# Minibinder mutations against ribosome recycling factor

The target is ribosome recycling factor.

Target sequence: MLSVPLNSFVHRVNDKQQVLNLVAEHGCQLKRIRRSRHWMLSGDEDQLRLLSDQLDSVSQQWIIKAINLALPKLTISLQQVLTEQPNLTVTQLVSLTDCSMEEARRAIDEHEGF

Starting binder: SMRRFKERIFRIFKEILKYVSFETAYDIAVIIIQRELGVSKKEAEEILEEVIDENAYELSEYVEALEAAAQ

This is the structural model for those sequences.
């Protein structure tokens, strides 16, 4: 569960309800912080990545940036593993790190340019 | 009526915000609600949260204008 502050959310988007609907559709939560005018977006890492892909209007770009800054950089961790054990297959990397097949393939593809 | 009371609280809250931080204005408005309605702090907080949510757009613009004027 990650928390992404969206300060001044209400007046920084053209359509507050559209964003609230998208957030809910992706299993995330966007609520005003009690005793504050600021808002907090929360959700799992995977949910936030999918939500980020669905935000595409000009008024929503700052939310995408805020999400991306809060997301951990998984590929750096996998690159460290591959640096130590460069001959790992996709399946071996998944088994060792418990990442997805897609994440492992992406990391190995990137490492091969080494 | 509760609607008219909440409208008055919002006007008072905006006036307080000219002089103090959002958090301080919140705490002051809670006290006003407690005294005028004779309710607990928790009940007063819930009423004020409703006032803030019901006026969220206008309130956000108002506070941003106050912050801009303070520079």
């Amino acid at each position: 569960m990650l928390s992404v502050p969206l300060n001044s959310f209400v007046h920084r988007v053209n359509d507050k309800q559209q964003v609230l609907n998208l957030v809910a559709e992706h299993g995330c939560q966007l609520k005003r912080i009690r005793r504050s005018r600021h808002w907090m977006l929360s959700g799992d890492e995977d949910q936030l990545r999918l939500l980020s892909d669905q935000l595409d209007s000009v008024s929503q770009q700052w939310i995408i940036k805020a999400i991306n800054l809060a997301l951990p950089k998984l590929t750096i961790s996998l690159q460290q593993v591959l640096t130590e054990q460069p001959n790992l297959t996709v399946t071996q990397l998944v088994s060792l790190t418990d990442c997805s097949m897609e994440e492992a393939r992406r990391a190995i593809d990137e490492h091969e340019g080494f | 009526s509760m609607r008219r009371f909440k409208e008055r609280i919002f006007r008072i809250f905006k006036e307080i915000l000219k002089y103090v931080s959002f958090e301080t204005a919140y705490d002051i408005a809670v006290i006003i609600i407690q005294r005028e309605l004779g309710v607990s702090k928790k009940e007063a907080e819930e009423i004020l949260e409703e006032v803030i949510d019901e006026n969220a757009y206008e309130l956000s613009e108002y506070v941003e204008a106050l912050e801009a004027a303070a520079q």

All structures and outcomes here come from computation, and none has been checked by experiment.

## Candidate 1: Y26F, E46L

With Y26F and E46L, the binder's predicted hold on the target loosens sharply. In the incumbent, the best design so far, Y26 on helix 2 rests against target R35, and E46 on helix 3 forms a salt bridge with target R34. Phenylalanine drops the tyrosine hydroxyl, while leucine cannot pair with a charge. Either loss could matter, and the modelled complex is too uncertain to separate them.

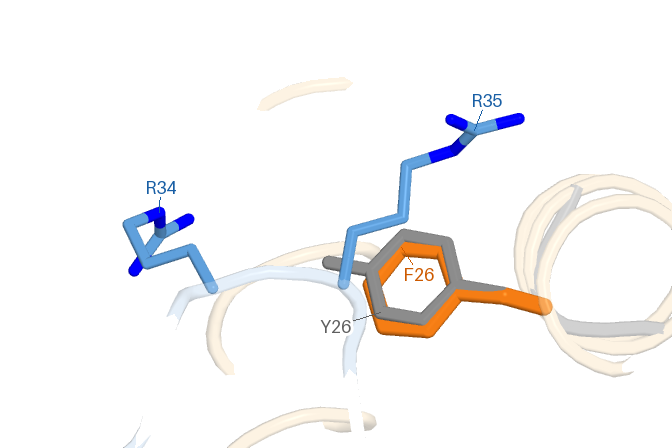
Y26F overlaid on the earlier pose near target R34 and R35, with the old side chain gray, the new one orange and target residues blue. These views use one predicted model apiece and draw its polar contacts as dashes; the text follows the consensus of the predictions, so the two can differ.

## Candidate 2: E45Y, E61F

E45Y and E61F render the binder far less potent in the prediction. Binder E45 only grazes target R34, and E61 lies against target H11. Replacing both acids with aromatic rings may weaken attraction to an arginine-rich surface, but no reliable pose emerges to show this. The starting design stays.

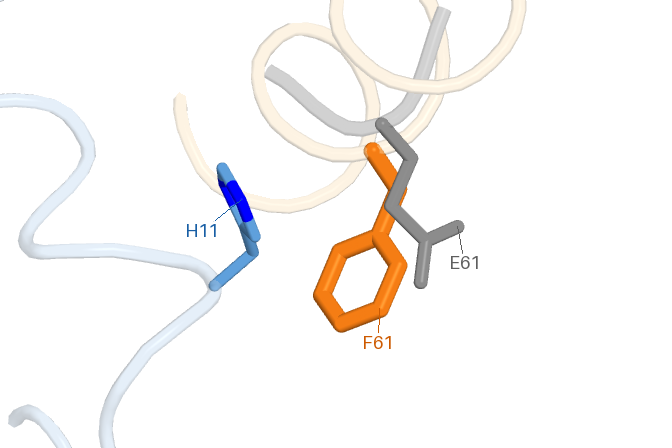
E61F beside target H11.

## Candidate 3: Y26M, E67A

The Y26M/E67A variant probably binds much worse, with no dependable placement on the target. Methionine removes the flat ring that the binder lays against target R35. Alanine removes the acid near the end of helix 3 that pairs with target R37. Both arginines plausibly lose a suitable partner.

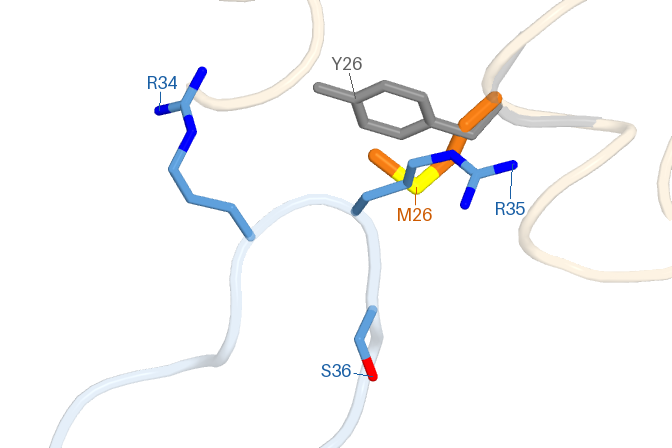
Y26M overlaid on the earlier pose near target R34, R35 and S36.

## Candidate 4: S60A, V63L

Following S60A and V63L, the binder is predicted to bind more weakly. On helix 3, S60 hydrogen-bonds to target H11, whereas A60 has no hydroxyl and makes no lasting contact. L63 touches target R37, as valine does. Hydrogen bonds also disappear between binder E64 and target S8, and between binder E49 and target R32, suggesting that the disturbance spreads along the helix.

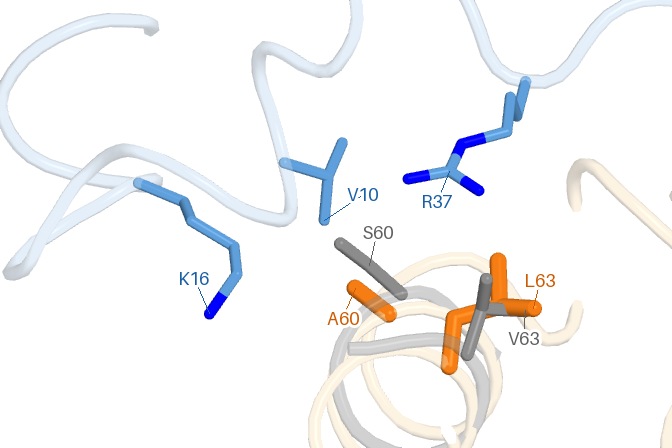
S60A and V63L near target V10, K16 and R37, with the old binder overlaid on the new pose.

## Candidate 5: E23Q, Y26E, E67Y

With E23Q, Y26E and E67Y, the modelled grip becomes far looser and the pose uncertain. In the incumbent, E23 and Y26 both lie against target R35, with E23 also making a backbone hydrogen bond, while E67 pairs with target R37. An acid at 26 might seem suited to arginine, but it does not rescue a variant that gives up a ring there and acids elsewhere.

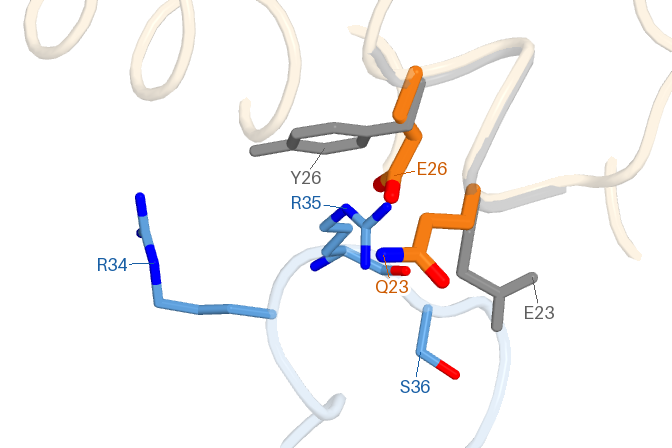
Y26E and E23Q overlaid on the earlier pose near target R34, R35 and S36.

## Candidate 6: S60D, V63A

S60D and V63A render the binder more potent, by prediction. Where S60 contacts only target H11, D60 sits against target S8 and H11, hydrogen-bonds to the H11 backbone and forms a salt bridge with target R37. A63 still touches R37 despite its smaller size. The carboxylate linking two parts of the target is the likelier source of the gain, although neither mutation is tested alone. Both enter the incumbent.

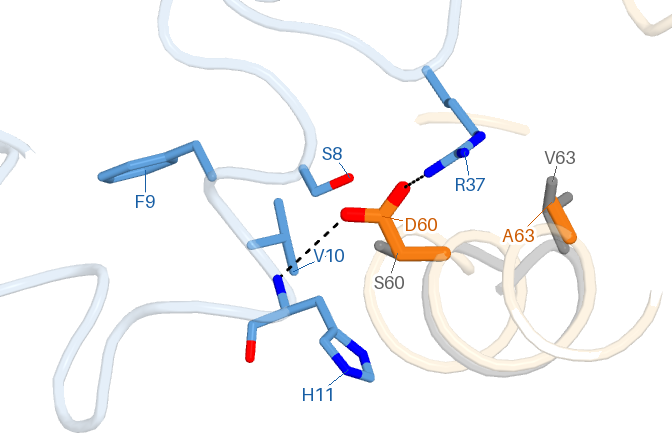
S60D and V63A among target S8, V10, H11 and R37.

## Candidate 7: Y26E, E64R

The Y26E/E64R variant probably binds far worse than the new incumbent. Binder E64 hydrogen-bonds to target S8 and pairs with target R37, so arginine here would bring positive charges together. Y26E again strips the ring from target R35. Repulsion is a reasonable suspect, though the prediction settles on no trustworthy arrangement.

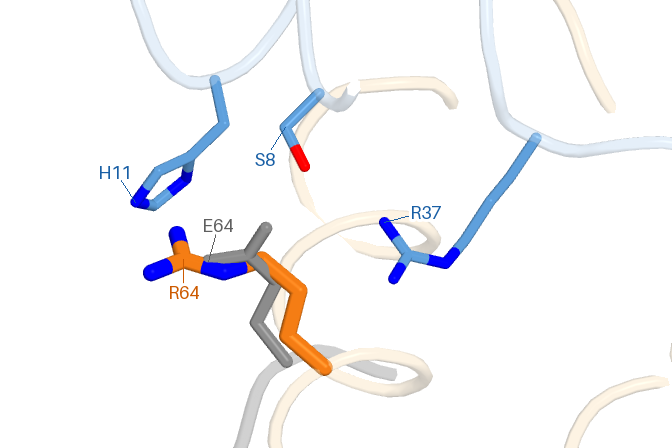
E64R near target S8, H11 and R37.

## Candidate 8: E23K, D27W, E49A

Following E23K, D27W and E49A, predicted binding is much weaker, and the binder cannot be placed reliably. Binder E23 touches target R35 and D27 forms a salt bridge with it. Binder E49 pairs with target R32, lies against R34 and hydrogen-bonds to the R35 backbone. Removing these acids while adding a lysine probably spoils the charge match along this basic stretch.

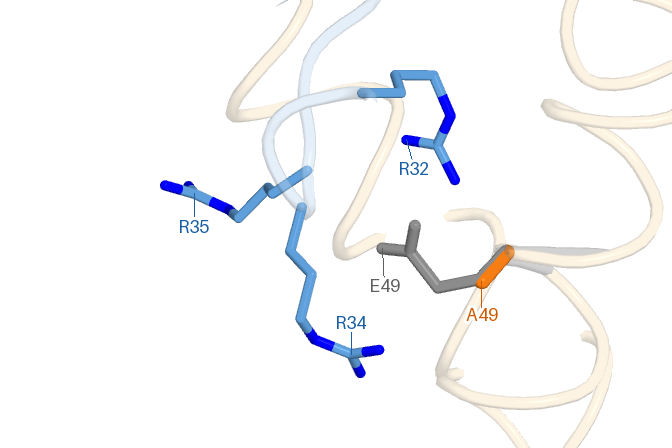
E49A overlaid on the earlier pose near target R32, R34 and R35.

## Candidate 9: I9M, A56E

With I9M and A56E, the computed hold tightens. On helix 3, A56 touches only target V10. Glutamate preserves that contact and reaches far enough to form a salt bridge with target K16. Binder position 9, on helix 1, has no persistent target contact as isoleucine or methionine. The new charge pair is the natural explanation, though an indirect effect of M9 remains possible. Both mutations carry forward.

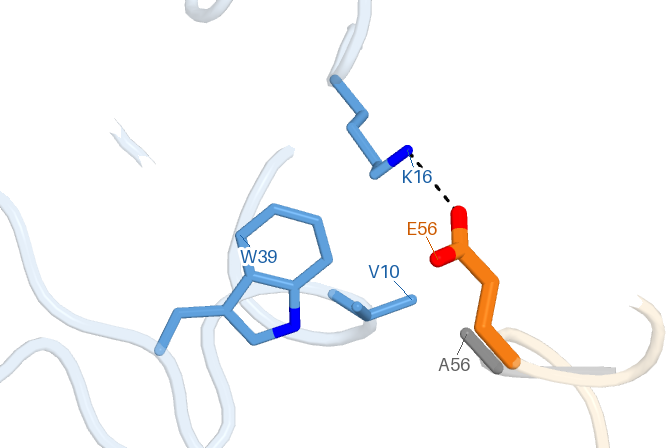
A56E near target V10, K16 and W39.

## Candidate 10: E46K, E49Q

E46K and E49Q render the binder far less potent in the model. K46 loses the salt bridge to target R34 and falls out of contact. Q49, similar in shape to glutamate but neutral, merely brushes target R32 and R34, giving up the R32 salt bridge and the hydrogen bond to the R35 backbone. Binder E45 takes over pairing with R34, evidently without making up the difference.

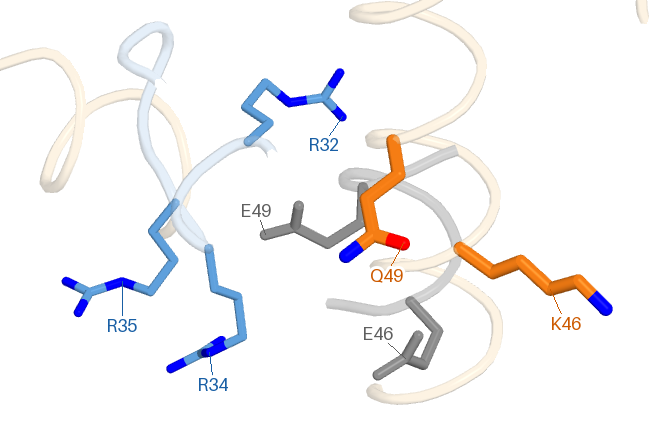
E49Q and E46K near target R32, R34 and R35.

## Candidate 11: E46L, Y57F, A63L

The E46L/Y57F/A63L variant probably binds much worse. L46 hardly reaches target R34, with which glutamate forms a salt bridge. F57 keeps the tyrosine's contact with target V10 and adds H11, while L63 remains against target R37. The missing charge pair is the clearest defect, but the lost hydroxyl at 57 or added bulk at 63 may contribute.

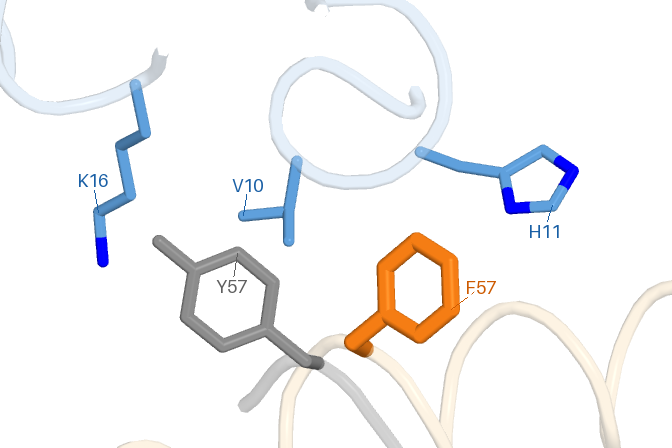
Y57F near target V10, H11 and K16.

## Candidate 12: Y26W, D60E

Following Y26W and D60E, the binder is expected to bind far more weakly. W26 still lies against target R35. E60 keeps the salt bridge to target R37 and hydrogen-bonds to target S8, but loses aspartate's hydrogen bonds to H11 and its contact with V10.

Elsewhere, binder E46 cedes target R34 to binder E45, and binder E49 loses its contacts with R34 and the R35 backbone. Both mutations preserve chemical character while adding size, which suggests a fit with little spare room.

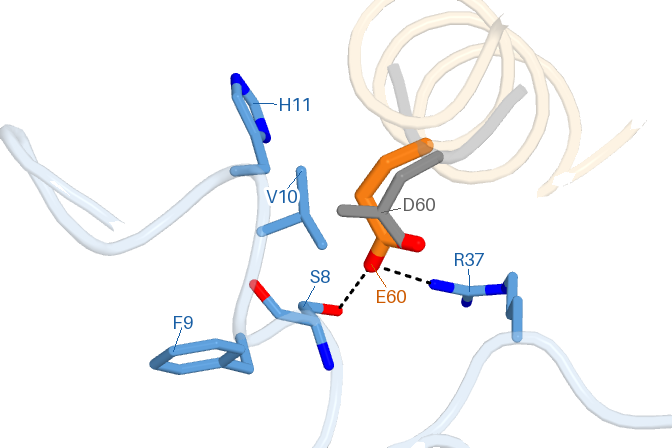
D60E among target S8, V10, H11 and R37.

## Candidate 13: E56L, E67R

With E56L and E67R, the predicted hold loosens. L56 keeps contact with target V10 and touches R32, but cannot maintain the salt bridge with target K16. R67 places a positive charge near target R37, where the incumbent offers an acid. Both changes plausibly cost electrostatic attraction.

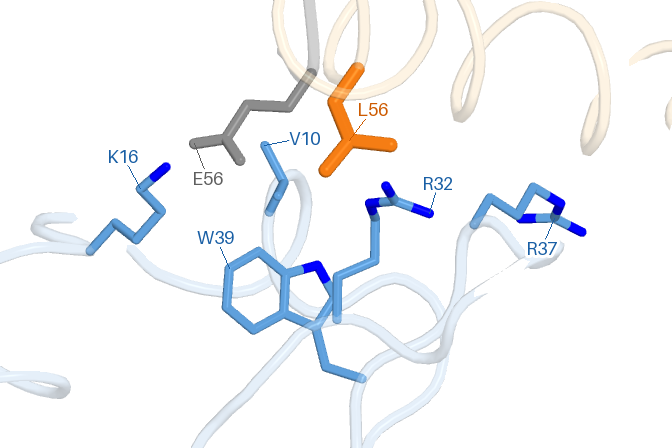
E56L near target V10, K16 and R32.

## Candidate 14: E45A, D53Q, D60E

E45A, D53Q and D60E render the binder much less potent computationally, leaving its position unresolved. Binder E45 has only a glancing contact with target R34, but D53 forms a salt bridge with target R32 that neutral glutamine cannot reproduce. Lengthening D60 may again upset its hydrogen bonds to target H11.

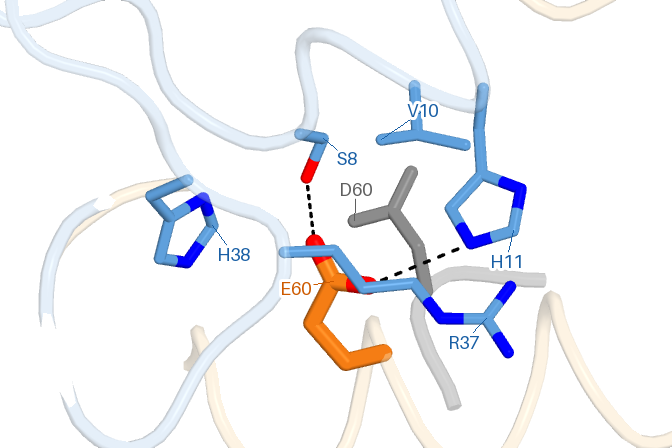
D60E near target S8, V10, H11 and R37.

## Candidate 15: D27Y, E46Y

The D27Y/E46Y variant probably binds far worse. Y27 lies against target R35 and hydrogen-bonds to it, replacing aspartate's salt bridge. Y46 abandons target R34 and finds no stable partner. Binder E45 now pairs with R35, while binder E23 loses touch with it. Tyrosines appear to be poor substitutes for this pair of acids.

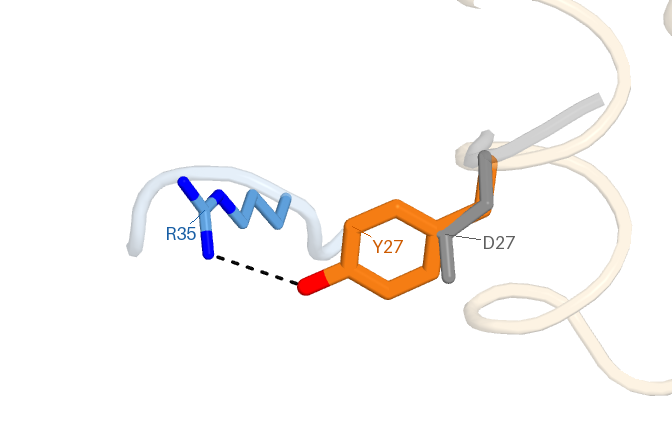
D27Y beside target R35.

## Candidate 16: E45I, D60V

Following E45I and D60V, modelled binding is much weaker. I45, like glutamate, only skims target R34. V60 still touches target H11, but its nonpolar side chain gives up the hydrogen bonds there and the salt bridge to target R37. Binder E64 also loses its pairing with R37. Binder E56 gains packing and a hydrogen bond with target W39, apparently too little to compensate.

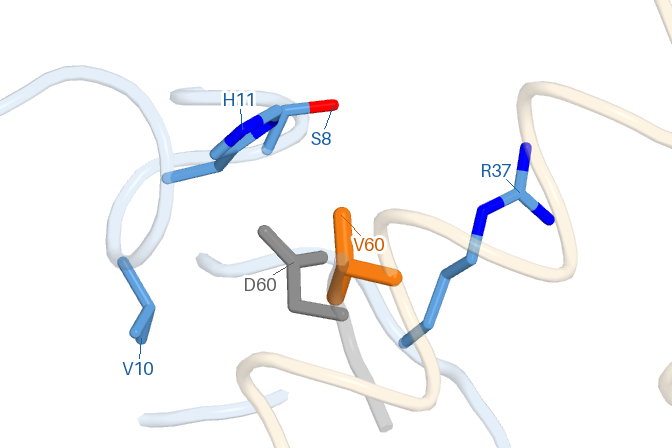
D60V among target S8, V10, H11 and R37.

## Candidate 17: D60K, E67Q

With D60K and E67Q, the predicted grip slackens greatly, and no credible pose remains. Both original binder acids pair with target R37. Lysine reverses one charge and glutamine neutralizes the other. Lysine also cannot accept the hydrogen bonds that D60 can take from target H11, so this end of the interface probably loses its anchoring.

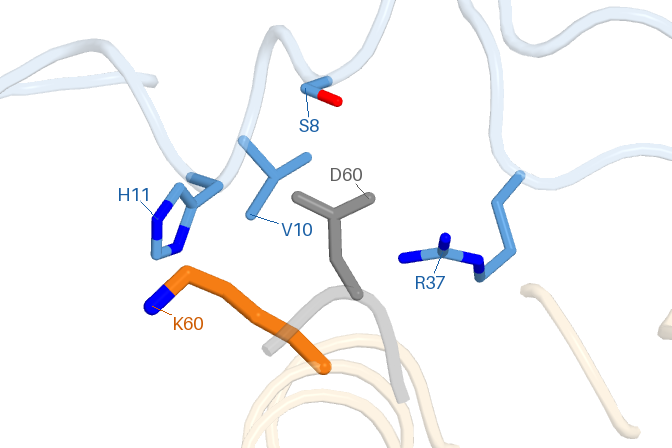
D60K near target S8, V10, H11 and R37.

## Candidate 18: L48M, E61L, E67D

L48M, E61L and E67D render the binder more potent in the prediction. Binder position 48 makes no sustained target contact before or after. L61 settles against target H11, which E61 only grazes in the incumbent, and the shorter D67 preserves the salt bridge to target R37. Binder D60 also gains a hydrogen bond to the target V10 backbone. A closer fit around V10 and H11 may explain the gain, though no mutation is isolated. All three are kept.

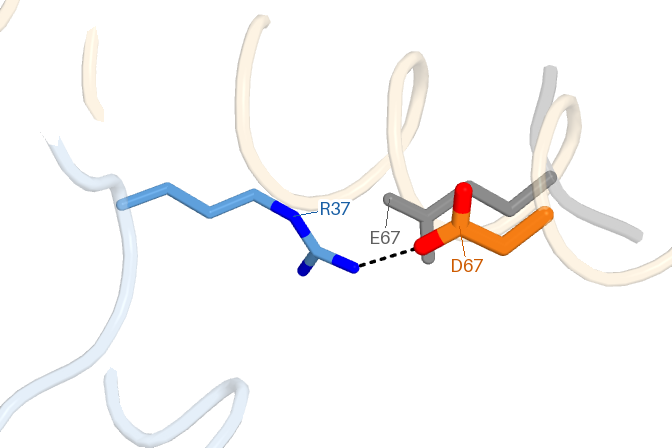
E67D beside target R37.

## The resulting design

Candidate 18 is the best overall, with far stronger predicted binding than the start and a confidently modelled interface. It carries I9M, L48M, A56E, S60D, E61L, V63A and E67D.

Final binder: SMRRFKERMFRIFKEILKYVSFETAYDIAVIIIQRELGVSKKEAEEIMEEVIDENEYELDLYAEALDAAAQ

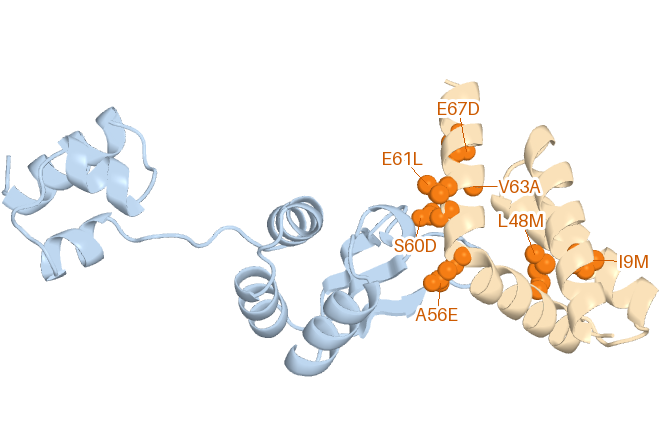
The final complex, with the target pale blue, the binder pale orange and side chains that differ from the start as orange spheres.

## What the predictions favor

The predictions favor an acidic binder face matched to the target's basic residues. Binder D27 pairs with target R35, E46 with R34, E49 and D53 with R32, and E56 with K16. Binder D60, E64 and an acid at 67 gather around target R37. Aspartate looks especially suited to position 60, where it also hydrogen-bonds to target H11 and the V10 backbone. Even glutamate appears there only in much poorer candidates.

Packing completes the modelled interface. Binder Y26 lies against target R35, and every candidate replacing it fares far worse. Binder Y57 covers target V10 and H11, L61 meets H11, and a small alanine at 63 suffices beside R37. Binder F22, against target R35 to R37, and I52, against R32, are never varied.

Because mutations always come in groups, these individual preferences are inferences. Together they argue against neutralizing or reversing the salt-bridging acids, putting positive side chains near target arginines, and adding bulk at binder positions 60 and 63.